A serine in a surface helix lies at the heart of the site on this target, a PIN domain-containing protein from Bacteroidota. Nonpolar side chains flank it, with charged residues farther out, and a 92-residue minibinder lays its second helix across it. All structures and binding effects described here are predictions, and none has been measured.

Target sequence: MKDREIKVIFDTNVWISFLIGKSLSKLKHLISNGVVKIVTTDQLLLEIKKVSQREKLKKYFPPDSVNDLIDLLESIAVKVEISPTHFVSRDPKDNFLLDLIDYAKADFLVTGDKDLLELNPFKTAQIVTPSTFASVLERY

Starting binder: SSSKAERAKLRAEAFERLEEVDEDSDDRAIIISAFELLFFFKDDREGLKKLLEVFQDLVIEFDDEDSPDSSKFKSFLKLGIEFLKLILAELE

Structure prediction before any mutation:
Amino acid sequence: MKDREIKVIFDTNVWISFLIGKSLSKLKHLISNGVVKIVTTDQLLLEIKKVSQREKLKKYFPPDSVNDLIDLLESIAVKVEISPTHFVSRDPKDNFLLDLIDYAKADFLVTGDKDLLELNPFKTAQIVTPSTFASVLERY
Amino acid sequence: SSSKAERAKLRAEAFERLEEVDEDSDDRAIIISAFELLFFFKDDREGLKKLLEVFQDLVIEFDDEDSPDSSKFKSFLKLGIEFLKLILAELE
């Protein structure tokens, strides 16, 4: 058993995926047991709100669920202030996630973005798919 | 029983199709990630029903199968539907 919790960043799309399944209860349990610590930043919270407003996606979850997620993250996540220092990804919008890894010393960035996945590992973090991260959690 | 082996086979086939999909759409990426997160809601009957509904809706939206990427994504969705139906049947 590890001495410390796993610091995890989920990218915007992965958070929206959690909303579709209403699947936050297991994640909340892992947080309350000290297994996982969520790391985020204001930019990520804004992106969650922005992406969730797309007309194609809105029909898959109640509007209140986005606000509930934001409130949860404000209450339980480590919110880190970052400055642009990394320009490794070909998509400039993704560079803030690399900055967040570095500033927070995150253990994982969970993403489906192939541009980010090809940078694995980055600093302190493994950059993994949601299915790979789920496999990591089965050990706990 | 054979249901556990059948679930493993369907899951493996769906992930195989998933790795063949080359996509640059956030909407598809979100659906793919929702399938990958099944660990988090495989015991949540309402969450599984919602995901099944989403997959079924998306299969219907793909009337045009001319693109290889659309065909591969539709194949992934079809396998995912069978997997979700199997899990839901076991929860009843």

That serine is target S17. Each variant makes replacements in the incumbent, the best binder design so far, and is judged against it.

## Variant 1: F40M

Binder F40, in helix 2, rests against target L137. Replacing it with methionine leaves predicted binding about the same, so F40 stays. The flexible chain also reaches target F133 and A134, but apparently serves this nonpolar patch no better than the ring.

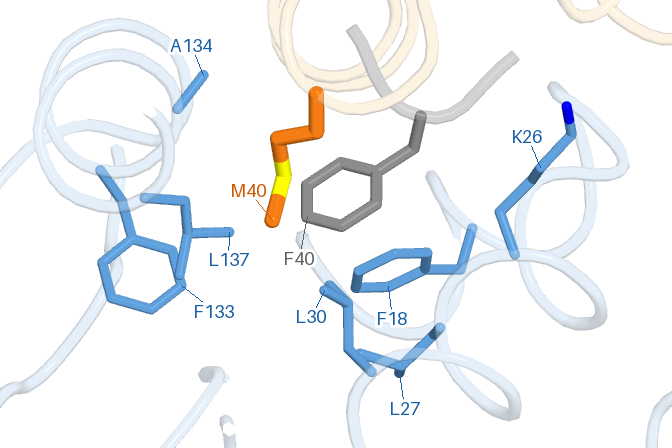
F40M, with the old side chain gray, the new one orange, and target residues including F133, A134 and L137 blue. Dashes in these pictures mark polar contacts in a single prediction; the text counts only contacts that most of the models share.

## Variant 2: F40T

Threonine replaces the same ring beside target L137. The variant is expected to be a weaker binder and is set aside. T40 touches target A134 and L137 and makes a backbone hydrogen bond to K26, yet a short, polar side chain probably covers the patch less well than phenylalanine or methionine.

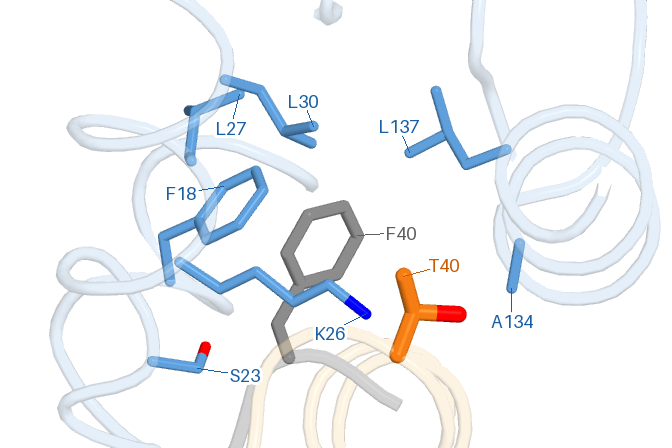
F40T beside target K26, A134 and L137.

## Variant 3: F39N

Binder F39, in helix 2, only grazes target E138. Asparagine here performs comparably in silico and is not kept. Its contact is equally marginal, suggesting that the ring contributes little.

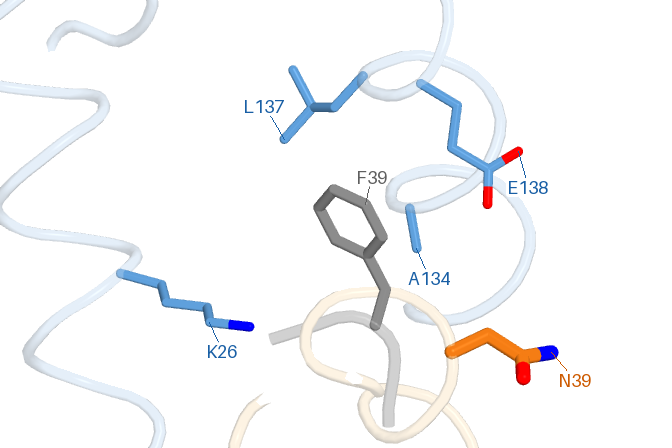
F39N near target A134, L137 and E138.

## Variant 4: F39R

Arginine at the same position brings a positive charge toward target E138. Predicted binding is essentially unchanged, and the incumbent stands. R39 forms a salt bridge with E138, hydrogen-bonds to target S135 and touches A134. Loss of the bridge between binder E61 and target K59 may offset these additions.

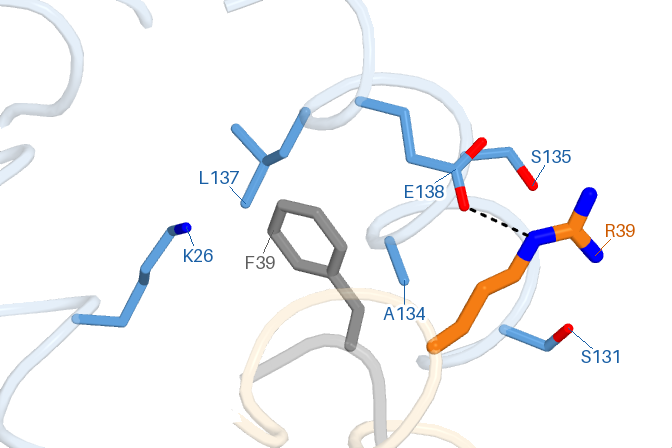
F39R with target A134, S135 and E138.

## Variant 5: A29G/F40M/K50N

In helix 2, binder A29 brushes target N13 and F40 meets L137; in helix 3, K50 lies against target Y60. The three replacements together outperform the incumbent in silico and are carried forward.

G29 has no lasting contact, M40 spans target F133, A134 and L137, and N50 hydrogen-bonds to the backbone of target I20 while touching K22. Since F40M alone is neutral, the gain likely needs at least one of its partners.

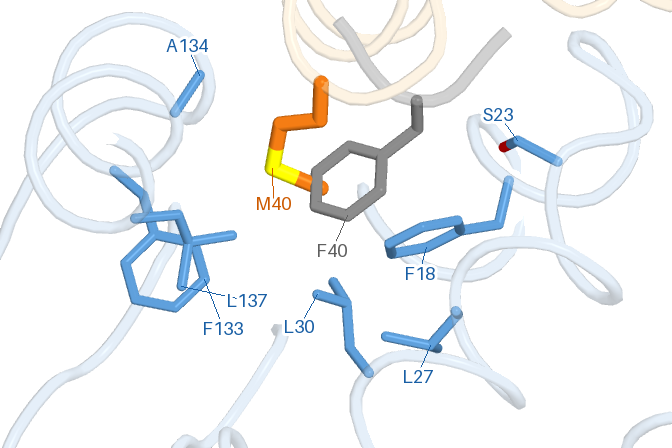
F40M among target F18, F133, A134 and L137.

## Variant 6: F39W/L51F/V54L

Three binder side chains grow: F39, which skims target A134, and L51 and V54 of helix 3, which respectively graze target I20 and rest on Y60. The result is a predicted loss, and none is retained.

W39 reaches target S131, F51 covers I20 and G21, and L54 adds a backbone hydrogen bond to Y60. However, binder I30 loses target L57 and binder L37 loses V14, so the added bulk may unseat helix 2.

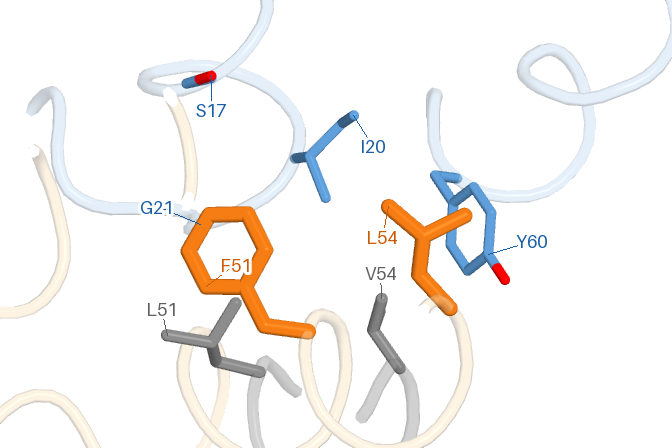
V54L and L51F beside target I20, G21 and Y60.

## Variant 7: E36Y

Binder E36, in helix 2, lies over target P130 and S131 and hydrogen-bonds to the latter. Tyrosine is predicted to weaken binding, so glutamate remains. Y36 keeps both neighbours but lacks the hydrogen bond, and binder L37 parts from target V14 and P130. The ring may disturb the adjacent packing.

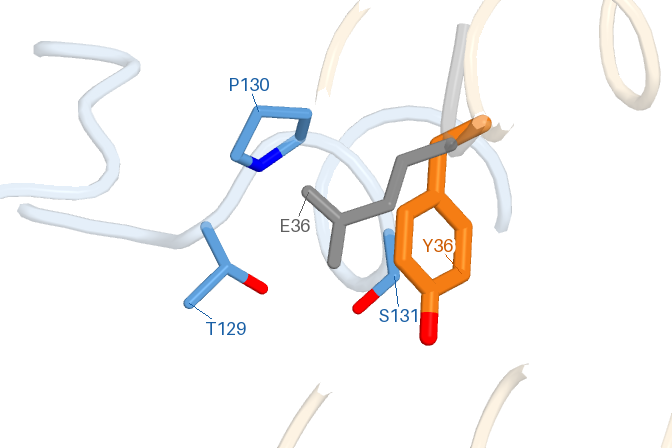
E36Y against target T129, P130 and S131.

## Variant 8: I30Q

Binder I30, in helix 2, nestles among target N13, I16 and L57, with a backbone hydrogen bond to S17. Glutamine is expected to hurt greatly and is rejected. The binder can no longer be placed reliably, so new contacts are unknown. A polar amide probably suits this largely nonpolar recess poorly.

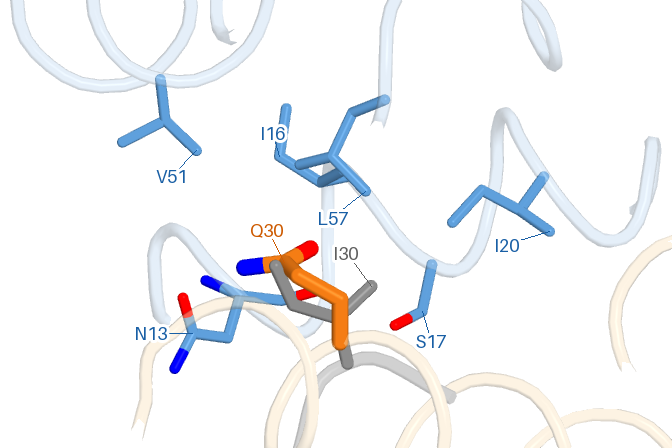
I30Q with target N13, I16, S17 and L57.

## Variant 9: G47N

Binder G47, in helix 3, has only glancing contact with target G21. Asparagine is predicted to strengthen binding and joins the incumbent. N47 hydrogen-bonds to the backbone of target K22, and binder V54 gains contact with target I20. The amide likely satisfies an exposed backbone group that glycine cannot reach.

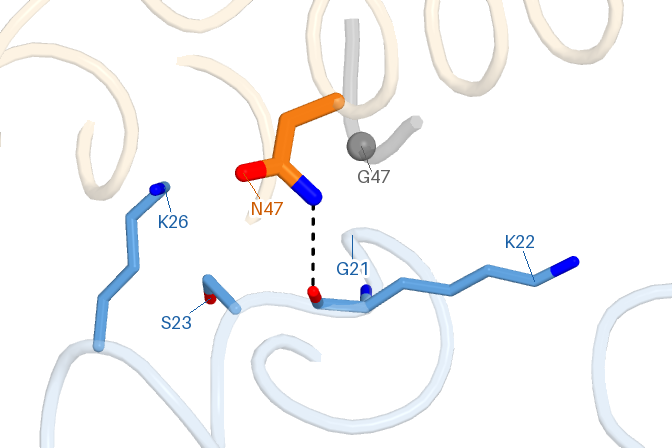
G47N beside target G21, K22 and S23.

## Variant 10: E36Y/F41Y/N47Q

Binder E36 hydrogen-bonds to target S131, and N47 to the K22 backbone. Binder F41, in the loop after helix 2, sits among target F18, S23, K26, L27 and L30. The triple replacement badly underperforms in silico and is discarded.

Q47 preserves the hydrogen bond and Y36 touches target T129 and P130, but Y41 loses F18, L27 and L30. Its hydroxyl may be unwelcome in that hydrophobic pocket, although E36Y is already unfavourable alone and the blame cannot be apportioned.

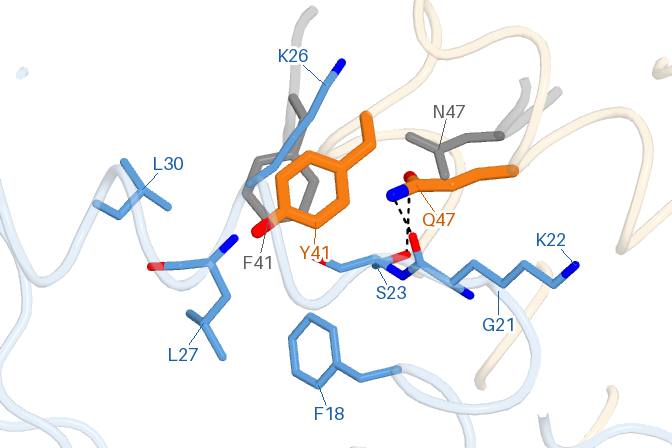
F41Y and N47Q with target F18, K22, S23, K26, L27 and L30.

## Variant 11: A34N

The methyl group of binder A34, in helix 2, sits against target S17. Asparagine brings a large predicted loss, and alanine stays. No dependable arrangement of the complex emerges; plausibly the helices approach too closely here to admit a larger, polar group.

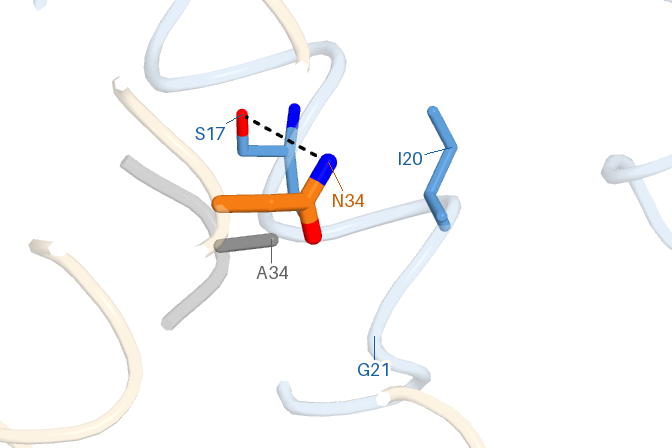
A34N with target S17, I20 and G21.

## Variant 12: D24K

Binder D24, in the loop before helix 2, has no persistent target partner. Reversing its charge with lysine makes no clear difference to predicted binding, and the incumbent holds. K24 merely skirts target D115, perhaps too loosely for their opposite charges to matter.

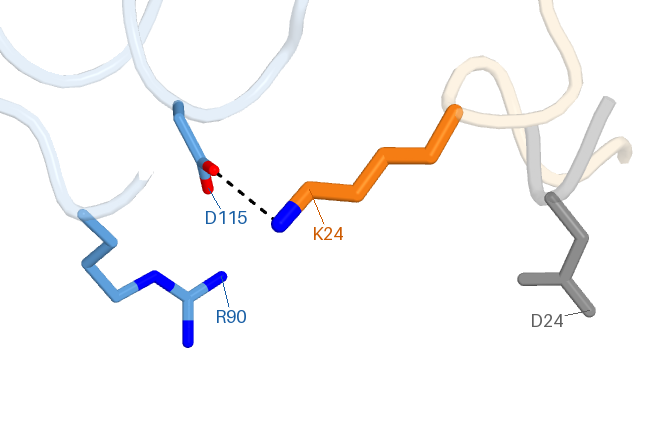
D24K near target R90 and D115.

## Variant 13: E23T/L37V/P68E

Binder loop residue E23 touches target K114, L37 in helix 2 contacts V14, S17, F18 and P130, and P68 in helix 4 has no stable contact. The variant roughly ties in silico and is not adopted.

Neither T23 nor E68 engages the target steadily. V37 retains target F18 and P130, and binder M40 now also reaches F18, possibly compensating for the shorter side chain.

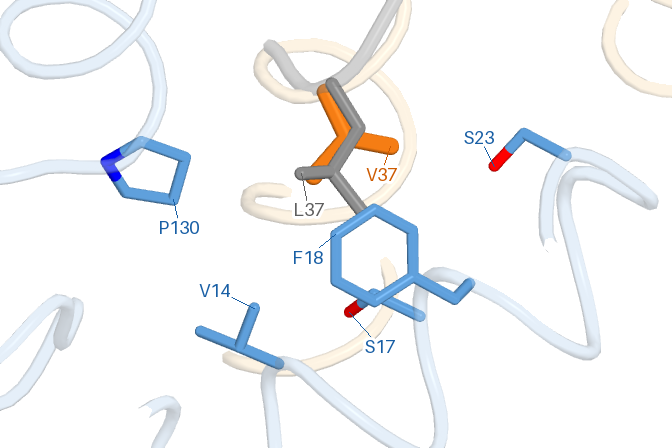
L37V among target V14, S17, F18 and P130.

## Variant 14: F15Q/D24K

Glutamine replaces binder F15, which leans on target S131 from helix 1, and lysine again replaces the unengaged D24. The pair is expected to help, and this variant becomes the incumbent.

Q15 scarcely meets S131, while K24 now forms salt bridges with target D113 and D115. Binder E19 and V21 add backbone hydrogen bonds to target K114. Because D24K alone is neutral, removing the ring may let the loop settle closer, though F15Q is untested by itself.

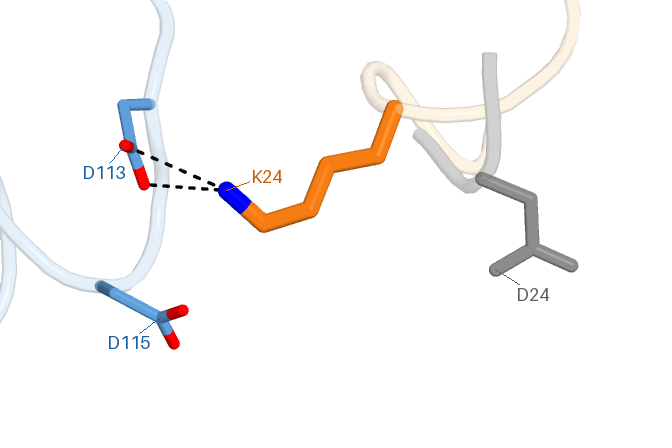
D24K with target D113 and D115.

## Variant 15: E23T/D26E/A34N

Binder E23 now forms a salt bridge and a hydrogen bond with target K114, while lying near the like-charged D113. D26, in the same binder loop, lacks a steady partner, and A34 abuts target S17. This variant is expected to be a much weaker binder and is dropped. Its placement is too uncertain to interpret, but A34N, severely unfavourable alone, could explain the result.

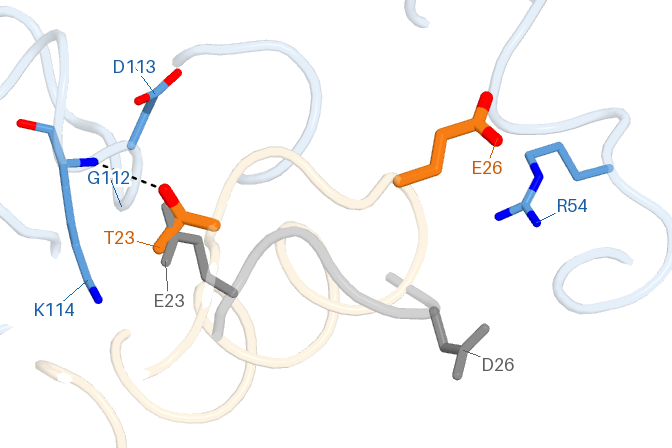
E23T and D26E near target R54, D113 and K114.

## Variant 16: S33G/L37E

In helix 2, binder S33 lightly contacts target V14, S17, G112 and P130, while L37 fits against V14, S17, F18 and P130. The replacements are predicted to weaken binding sharply and are not kept.

G33 just brushes target S17. E37 hydrogen-bonds to the backbone of target F18 but gives up V14 and P130. Placing a carboxylate where leucine or valine fits is the likely cost, although glycine may also loosen the helix.

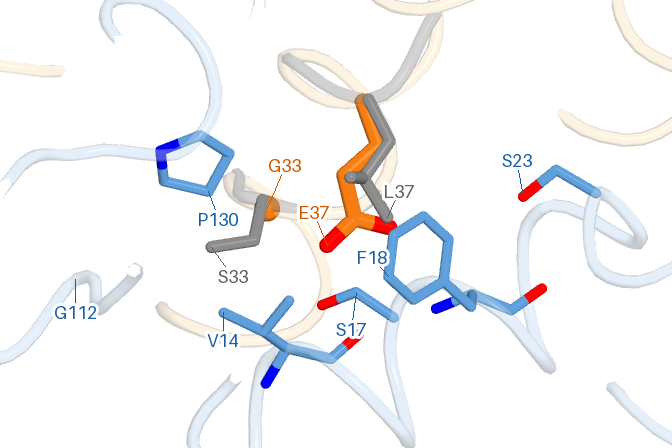
L37E and S33G beside target V14, S17, F18 and P130.

## What the target wants

The best design is variant 14, which carries F15Q/D24K/A29G/F40M/G47N/K50N. It far outperforms the starting binder in silico, and its interface is predicted with confidence.

Final binder: SSSKAERAKLRAEAQERLEEVDEKSDDRGIIISAFELLFMFKDDRENLKNLLEVFQDLVIEFDDEDSPDSSKFKSFLKLGIEFLKLILAELE

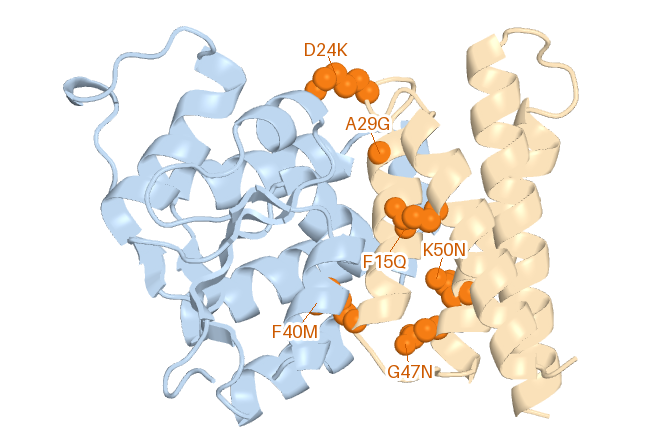
The final complex, with the target pale blue, the binder pale orange, and side chains that differ from the start as orange spheres.

The predictions favour a closely fitted nonpolar core along binder helix 2 and the following loop. Isoleucine at 30 meets target I16 and L57, a small alanine at 34 faces S17, and an aliphatic residue at 37 covers F18 and P130. Methionine or phenylalanine suits position 40 beside target L137, and phenylalanine at 41 occupies the pocket of F18, L27 and L30.

Around this core they favour matched polar groups: glutamate at 36 beside target S131, and asparagine at 47 for the K22 backbone. Asparagine at 50, facing the target I20 backbone, and lysine at 24, facing D113 and D115, have support only in combination, the lysine together with glutamine at 15.

They disfavour polar or charged replacements in the core, extra size at 34, tyrosine at 36, and simultaneous enlargement of 39, 51 and 54. New peripheral contacts, such as those of arginine at 39, need not bring a predicted gain.